# Shaping an antibody Fv against an Ignisphaera AbrB/MazE/SpoVT family protein

Here is our target sequence: MEQTLSKKIRVREVEVRRIIGKKNVKNKTYSYEYYTLSLNLYVPRNIVERYGYEFVVIRDEDKGIITLMPKKLAEEQGIISK

And here is the antibody Fv we start from: VH: QVQLQESGPGLVKPSETLSLTCTVSGFSDPNYNAHWVRQAPGKGLEWLGVIFFGILTVYNTPFTSRLTISVDTSKNQFSLKLSSVTAADTAVYYCARVYYNAFVHWGQGTLVTVSS VL: EIVLTQSPDFQSVTPKEKVTITCRASQSVSSNLHWYQQKPDQSPKLLIKHASTLHSGIPSRFSGSGSGTDFTLTINSLEAEDAATYYCQQSKNMQLTFGQGTKLEIK

Folding the sequences together gives this model.
């Protein structure tokens, strides 16, 4: 469910999934786990028209913040080199 | 037209915290990126750090334990705090903005002297 | 850390002469190298971005060249107003660094 906090700000709650996998190595089975987000995000048409289809994901592990933004915006702001 | 203006005390005592603000005007989204760069008298330019979108910070490695860059969105201001200053921190301090990796907009700079 | 070393540190030049300033990076920065001019008691001013692209409003006597580790700023016909200190800056990674500067004076 998306909530509107201001004229141009939307909020959507999402949930991390814990995935348990198994791998066979030399006839032994090992278990491992990892965490993922399954995101089917709507991207507003004006964002795609302005910035194109490519996005970057920035993980700040110290602050626990994950950011999605258009690649062209990240280049424009100096987060990544062109 | 983007304009940047640094402000803060010109004199700071050793061991105290240097605190500066950068007021931004003339654009629709003041929170995209804000850099701090300093220049000791008669010396070259030294990049200190950046804040992107008010939340993502990167600091020059020697400063990571002493430097804090933050945003006050209610005032359109970016802040610099540098703790435990010594005479080596005497410099002109600039706020600046990057566009496609180059520093396009610079403030006028403000001299901060660290002295007893 | 990517260190930028400029040459020369200082140059005294005659007006209308061609001036060349170099910047050498300690590792490849591709074309992520920018040039600035700073006059006394003024903020730096962007001249050249991405090694060779002239910034808007900068006179065409300024040009830049190079890629990788070796970069050159050229002033084709020096004018008196070009007396200043010049800095290169790399943006290959987020640890941004500047060269030590090259001071140009007019004879």
């Amino acid at each position: 469910m998306e909530q509107t906090l201001s004229k141009k700000i939307r909020v959507r709650e999402v949930e991390v999934r814990r995935i348990i996998g198994k791998k066979n190595v030399k006839n032994k089975t090992y278990s491992y786990e990892y965490y993922t987000l399954s995101l089917n995000l709507y991207v507003p048409r004006n964002i795609v028209e302005r910035y194109g289809y490519e996005f970057v994901v920035i993980r700040d592990e110290d602050k626990g913040i994950i950011t999605l933004m258009p690649k062209k915006l990240a280049e424009e702001q100096g987060i990544i080199s062109k | 037209q983007v304009q940047l203006q640094e402000s803060g005390p010109g004199l700071v005592k050793p061991s105290e915290t240097l605190s500066l603000t950068c007021t931004v005007s003339g654009f629709s989204d003041p929170n995209y990126n804000a850099h701090w760069v300093r220049q000791a008298p008669g010396k070259g330019l030294e990049w200190l750090g950046v804040i992107f979108f008010g939340i993502l910070t990167v600091y020059n490695t020697p400063f990571t334990s002493r430097l804090t860059i933050s945003v006050d969105t209610s005032k359109n201001q970016f802040s610099l705090k540098l703790s435990s200053v010594t005479a080596a921190d005497t410099a002109v301090y600039y706020c600046a903005r990057v566009y496609y990796n180059a520093f396009v907009h610079w403030g006028q700079g403000t001299l901060v002297t660290v002295s007893s | 850390e990517i260190v930028l070393t400029q040459s020369p540190d200082f140059q005294s030049v005659t007006p209308k002469e061609k001036v060349t300033i170099t910047c050498r990076a300690s590792q490849s920065v591709s074309s992520n190298l920018h040039w600035y001019q700073q006059k006394p008691d003024q903020s730096p001013k962007l001249l050249i971005k991405h090694a060779s692209t002239l910034h808007s409003g900068i006179p065409s006597r300024f040009s830049g060249s190079g890629s990788g580790t070796d970069f050159t700023l050229t002033i084709n016909s020096l004018e008196a107003e070009d007396a200043a200190t010049y800095y290169c800056q790399q943006s290959k990674n987020m640890q941004l660094t500047f060269g030590q500067g090259t001071k140009l004076e007019i004879k």

The target is an AbrB/MazE/SpoVT family DNA-binding domain-containing protein from Ignisphaera, or possibly one domain of it. Our site lies toward its C-terminal end: a strand surface carrying T67 and M69, a helix carrying L73, E75, E76 and Q77, and a tail running from G78 to K82. The heavy chain's loops reach all three, while the light chain's CDR-L3 meets the tail.

We number residues sequentially along each chain, without an antibody numbering scheme. Every structure and outcome here is a computed prediction, plausible but never measured.

## 1. Heavy N31H, G54I and I55G

We begin with three heavy swaps, N31H in CDR-H1 and G54I and I55G in CDR-H2. Heavy N31 and G54 have no stable contact with the target, while the backbone of heavy I55 hydrogen bonds to target K63. Under these swaps, predicted affinity goes up sharply, and this becomes our working design.

Heavy H31 now rests against target L73 and Q77, heavy I54 covers target T67 and M69, and heavy G55 keeps the backbone bond. Heavy Y32, F53 and L56 give up some packing. The newly covered, largely nonpolar surface probably outweighs those losses, though we cannot credit any single swap.

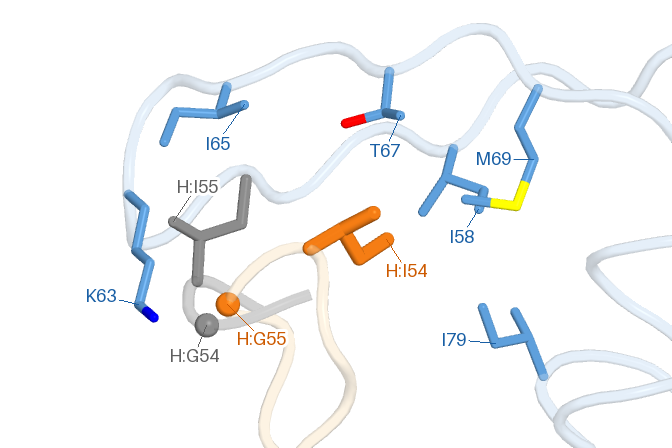
Heavy I55G and G54I near target K63, T67 and M69, with old side chains in gray, new ones in orange and target residues in blue. Each close-up shows one of several predicted models, with close polar atoms joined by dashes; a bond that most other predictions lack is treated as absent in the text.

## 2. Heavy F53L and light M94V

Next we pair heavy F53L with light M94V. The phenylalanine lies against target M69, L73 and Q77, and the methionine, in CDR-L3, against target I79. When this pair is modeled, it appears to impair binding severely, so we leave it behind.

Heavy L53 no longer reaches target L73, and light V94 only grazes target G78 and I79. A new hydrogen bond from heavy H31 to target Y51 does not make up the difference. Both side chains have shrunk, and either may leave a hydrophobic patch underfilled.

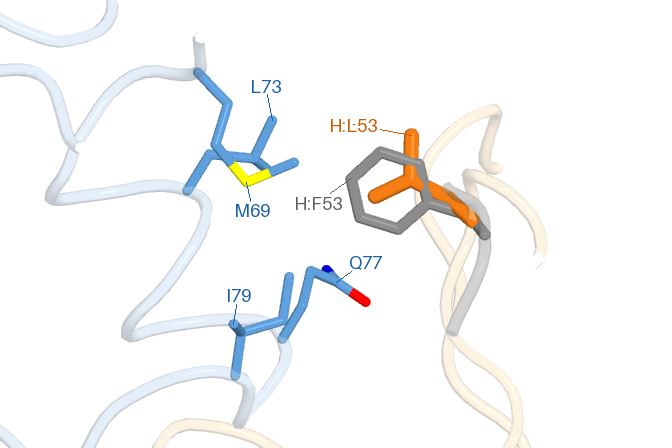
Heavy F53L with target M69, L73, Q77 and I79.

## 3. Heavy N101G

Now to CDR-H3, where heavy N101 hydrogen bonds to the backbone of target I80. Heavy N101G is expected to improve binding, and we carry it forward.

The glycine gives up that bond and merely brushes target G78. Meanwhile heavy F52 gains packing against target Q77, and heavy H31 loses it. Space beside the tail may be tight, so that removing a side chain is worth more than the bond it made.

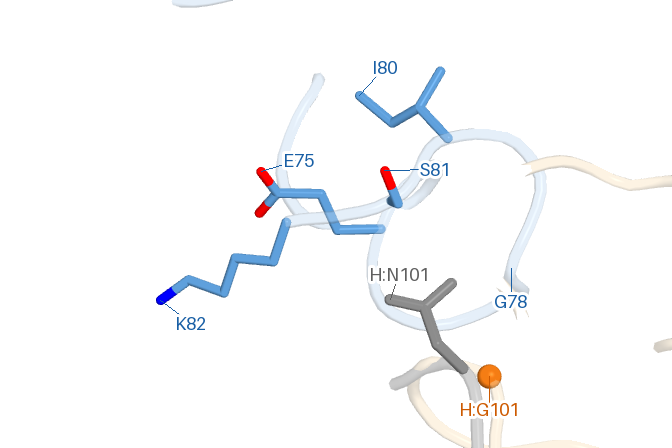
Heavy N101G with target E75, G78, I80, S81 and K82.

## 4. Light K92R

Light K92R exchanges one positive residue for another in CDR-L3, where the lysine's backbone hydrogen bonds to target S81. For this entry, the prediction is essentially no change from the working design, and we keep the lysine.

Arginine retains the backbone bond and adds a side-chain bond to the same serine. That addition may earn little because water competes for the same groups.

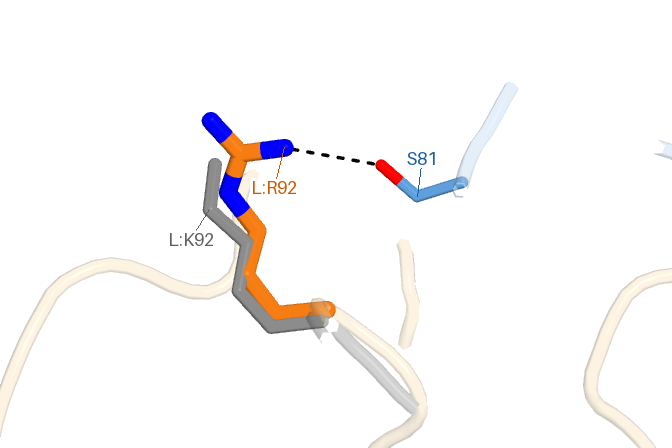
Light K92R beside target S81.

## 5. Heavy G101F

Heavy G101F puts an aromatic ring where glycine just brushes target G78. Against the target, this variant is predicted to perform far worse than the working design, so glycine stays.

The ring touches target E75, G78, I80, S81 and K82, and packing against target Q77 shifts from heavy F52 back to heavy H31. Notice that more contact need not mean a better fit. Glycine, asparagine and phenylalanine fare worse in order of size, which suggests that bulk here crowds the tail.

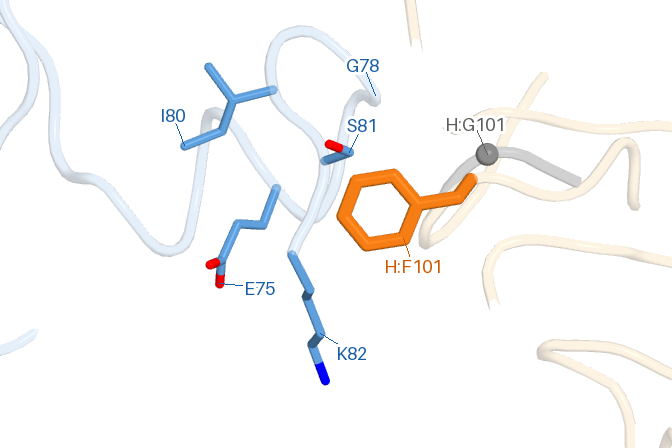
Heavy G101F among target E75, G78, I80, S81 and K82.

## 6. Heavy F52R and Y100F

Here we combine heavy F52R and Y100F. Heavy F52 sits against target Q77, G78 and I79. Heavy Y100 leans on target E75 and E76, and its backbone bonds to that of E76. Benchmarked against the working design, the variant ranks far lower for predicted binding and is dropped.

Neither new residue can be placed reliably, so we have no contacts to interpret. Putting a charge beside nonpolar target I79 seems more disruptive than removing a hydroxyl, but that is only a chemical guess.

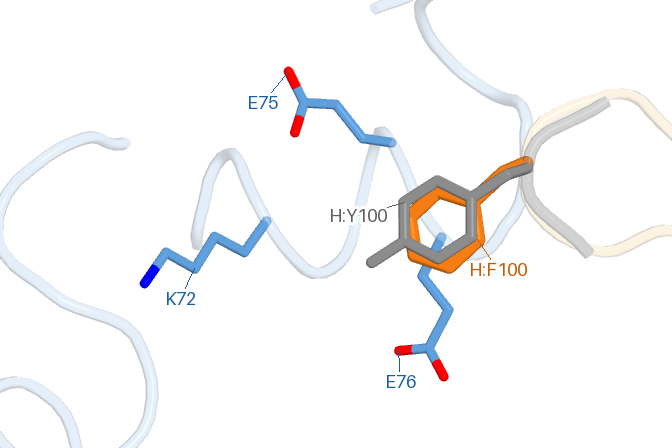
Heavy Y100F, with the variant laid onto the earlier design's pose, near target K72, E75 and E76.

## 7. Heavy V98T, light N32T and light K92E

This variant brings together heavy V98T, light N32T and light K92E. Heavy V98 skims target E76 and Q77, light N32 skims target S81 and K82, and light K92 has its backbone bond to target S81. Under these swaps, predicted affinity holds steady, and the working design stays as it is.

Both threonines remain marginal contacts, and light E92 keeps the backbone bond. That bond survives with lysine, arginine or glutamate, so charge at light 92 probably matters little.

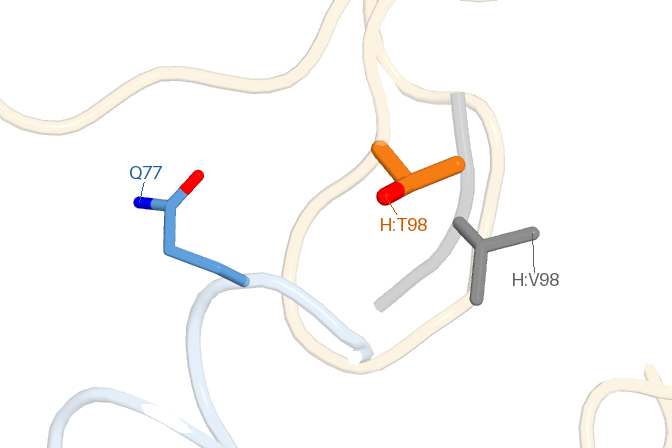
Heavy V98T beside target Q77.

## 8. Light M94F

Light M94F changes only the methionine that lies against target I79. In the model, it appears to impair binding, and we keep methionine.

The ring still contacts target I79, but heavy F52 loses its packing against target Q77. Perhaps a long, flexible side chain fits around the isoleucine, whereas a rigid ring disturbs the neighboring contacts.

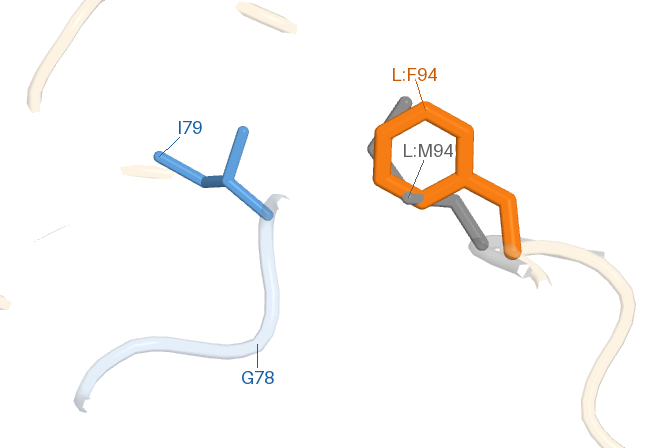
Light M94F with target G78 and I79.

## 9. Heavy F52S and Y100E

Heavy F52S replaces the ring over target Q77, G78 and I79, and heavy Y100E replaces the ring against target E75 and E76. Together they are expected to weaken binding greatly, and neither is kept.

Heavy S52 reaches only target I79, and heavy N33 loses a backbone bond to target Q77. Heavy E100 keeps its backbone bond and forms a salt bridge with target K82, while heavy H31 and I54 pick up some packing. Those gains apparently cannot replace the lost aromatic surface, though we cannot divide the blame.

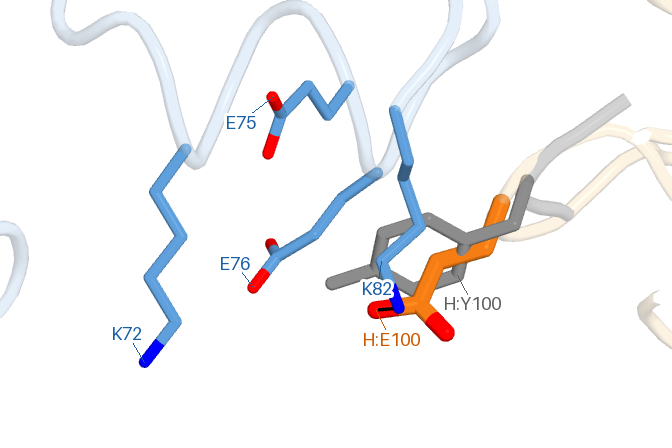
Heavy Y100E with target K72, E75, E76 and K82.

## 10. Heavy Y99R and Y100H

Now we take the neighboring CDR-H3 tyrosines, with heavy Y99R and Y100H. Both contact target E76, and heavy Y100 also reaches target E75. This entry is computed to be about level with the working design, so the tyrosines stay.

Heavy R99 makes a salt bridge with target E76, and heavy H100 keeps both packing and backbone bond there. However, it lets go of target E75, heavy N33 loses a backbone bond to target Q77, and heavy F52 slips off target G78. Gains and losses may simply cancel.

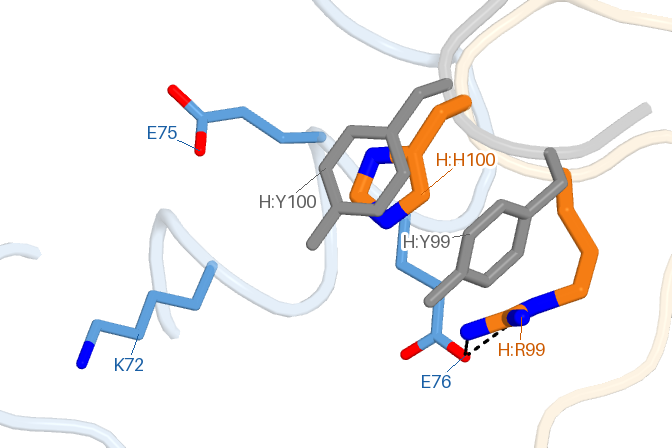
Heavy Y100H and Y99R with target K72, E75 and E76.

## 11. Heavy H31I, light S91Q and light M94N

Consider heavy H31I with light S91Q and M94N. Heavy H31 touches target L73 and bonds through its backbone to target Q77. Light S91 scarcely meets target S81, and light M94 lies against target I79. Against the target, the variant is predicted to perform worse than the working design, and we set it aside.

Heavy I31 contacts target L73 and Q77 without the hydrogen bond. Light Q91 bonds to the backbone of target G78, but light K92 loses its bond, light N94 hardly reaches target I79, and heavy F52 leaves target Q77. Poorer cover of I79 is one plausible cause among several.

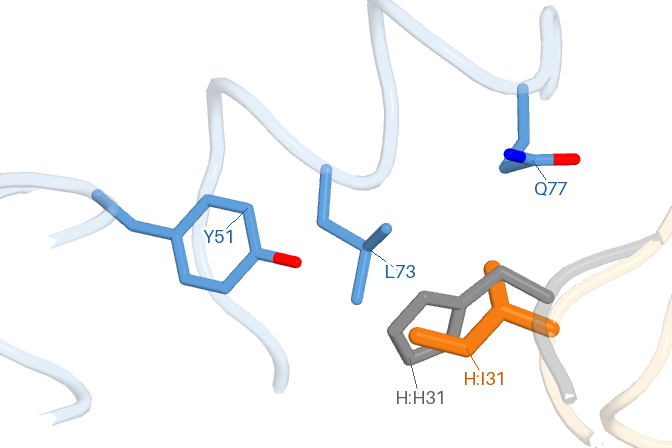
Heavy H31I with target Y51, L73 and Q77.

## 12. Heavy Y32W and V98T

Next come heavy Y32W, in CDR-H1, and heavy V98T. Both old residues graze target Q77, and the valine also grazes target E76. Benchmarked against the working design, this variant ranks higher for predicted binding, and both swaps go forward.

The new residues touch the target just as lightly, so the contacts do not explain the gain. Heavy V98T was part of a neutral variant earlier, which hints at the tryptophan, but neither swap is tested alone.

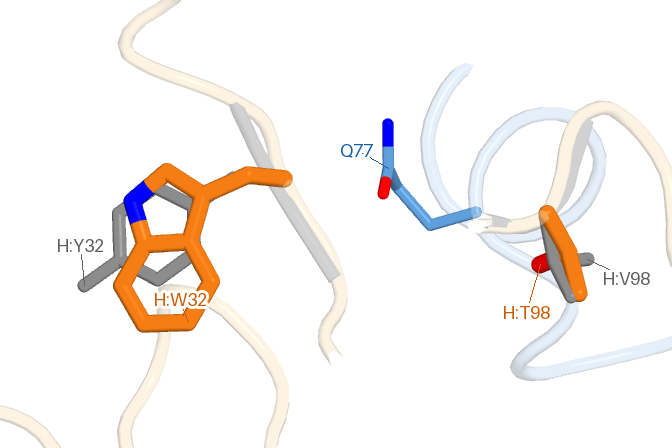
Heavy V98T and Y32W beside target Q77.

## 13. Heavy F52L

Heavy F52L trades a ring for a branched hydrophobic side chain, at a position that now contacts target Q77 and I79. Under this swap, predicted affinity goes down steeply, and phenylalanine stays.

Leucine holds only target I79. Heavy N33 also loses its bond to the backbone of target Q77, and heavy L56 comes away from target D60. With the position isolated, we can infer that the broad ring helps seat its neighbors, which also fits the arginine and serine variants.

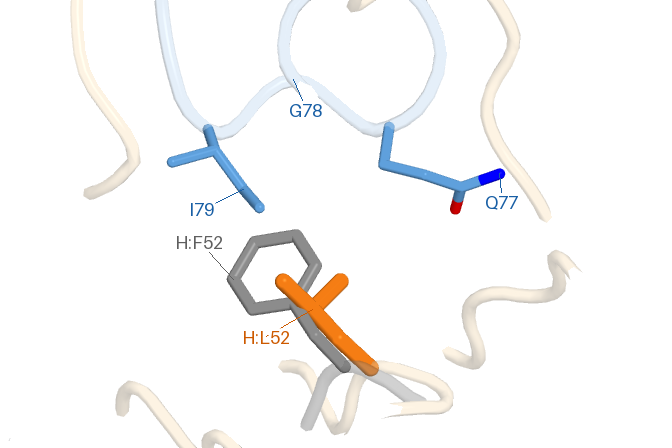
Heavy F52L with target Q77, G78 and I79.

## 14. Heavy H31L

Heavy H31L replaces the histidine that touches target L73 and makes a backbone bond to target Q77. Modeled on its own, it appears to impair binding, so we retain histidine.

Leucine still meets target L73, but the bond disappears and heavy F53 loses its own contact with L73. Isoleucine lacked that bond too, so histidine may position the loop in a way these aliphatic residues do not.

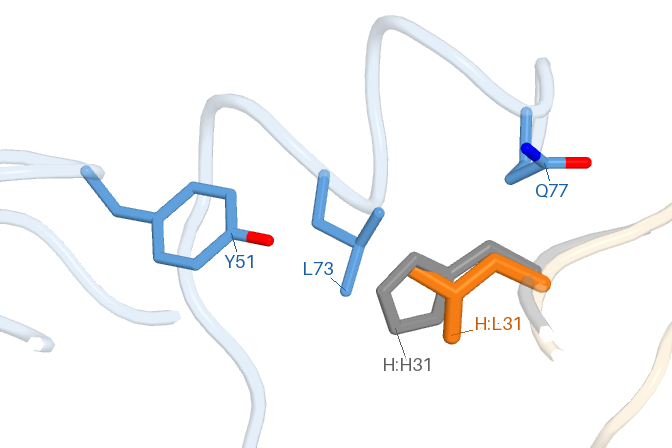
Heavy H31L with target Y51, L73 and Q77.

## 15. Heavy Y99P

Heavy Y99P places proline where tyrosine rests against target E76. It is expected to weaken binding, and we do not adopt it.

Proline makes only faint contact with target E76. Farther off, heavy N33 loses backbone-mediated bonds with target Q77, and heavy I54 leaves target M69. Since arginine was tolerated in a paired swap, proline's short reach or constrained backbone is the likelier problem than the missing aromatic ring.

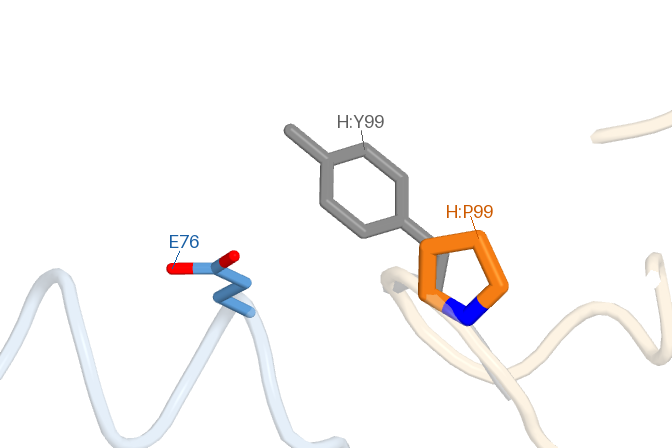
Heavy Y99P beside target E76.

## The resulting design and what this target wants

The best design is variant 12, which carries heavy N31H, Y32W, G54I, I55G, V98T and N101G with an unchanged light chain. It is predicted to bind far better than the start, and its interface is modeled with confidence.

Here is its sequence: VH: QVQLQESGPGLVKPSETLSLTCTVSGFSDPHWNAHWVRQAPGKGLEWLGVIFFIGLTVYNTPFTSRLTISVDTSKNQFSLKLSSVTAADTAVYYCARTYYGAFVHWGQGTLVTVSS VL: EIVLTQSPDFQSVTPKEKVTITCRASQSVSSNLHWYQQKPDQSPKLLIKHASTLHSGIPSRFSGSGSGTDFTLTINSLEAEDAATYYCQQSKNMQLTFGQGTKLEIK

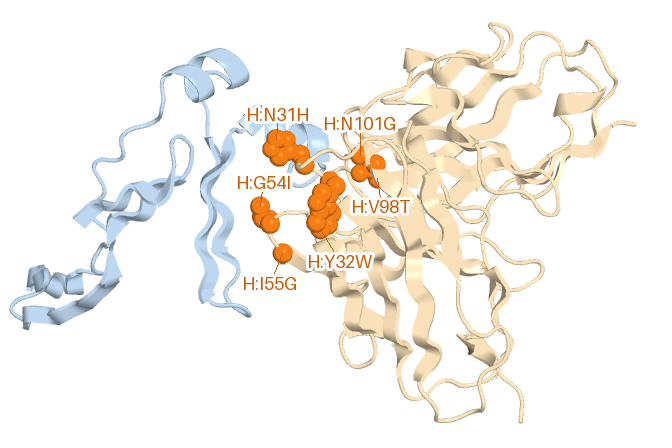
The whole final complex, with the target in pale blue, the binder in pale orange and side chains that differ from the start as orange spheres.

The predictions favor close cover of target M69, L73 and I79. The clearest preference is phenylalanine at heavy 52, joined by histidine at heavy 31 and flexible methionine at light 94. Hydrophobic heavy F53 and I54 complete that surface, although their evidence comes from combined swaps.

Along the helix, the favored designs keep heavy N33 hydrogen bonded to target Q77, and have side chains at heavy 99 and 100 large enough to lie against target E76. Heavy 55 and light 92 contribute through their backbones, and light 92 appears to accept either charge. Heavy 101 does best as glycine.

The predictions steer us away from bulk at heavy 101, losing the ring at heavy 52, leucine at heavy 31, proline at heavy 99 and phenylalanine at light 94. Across these variants, they reward a snug fit more than an added hydrogen bond or salt bridge.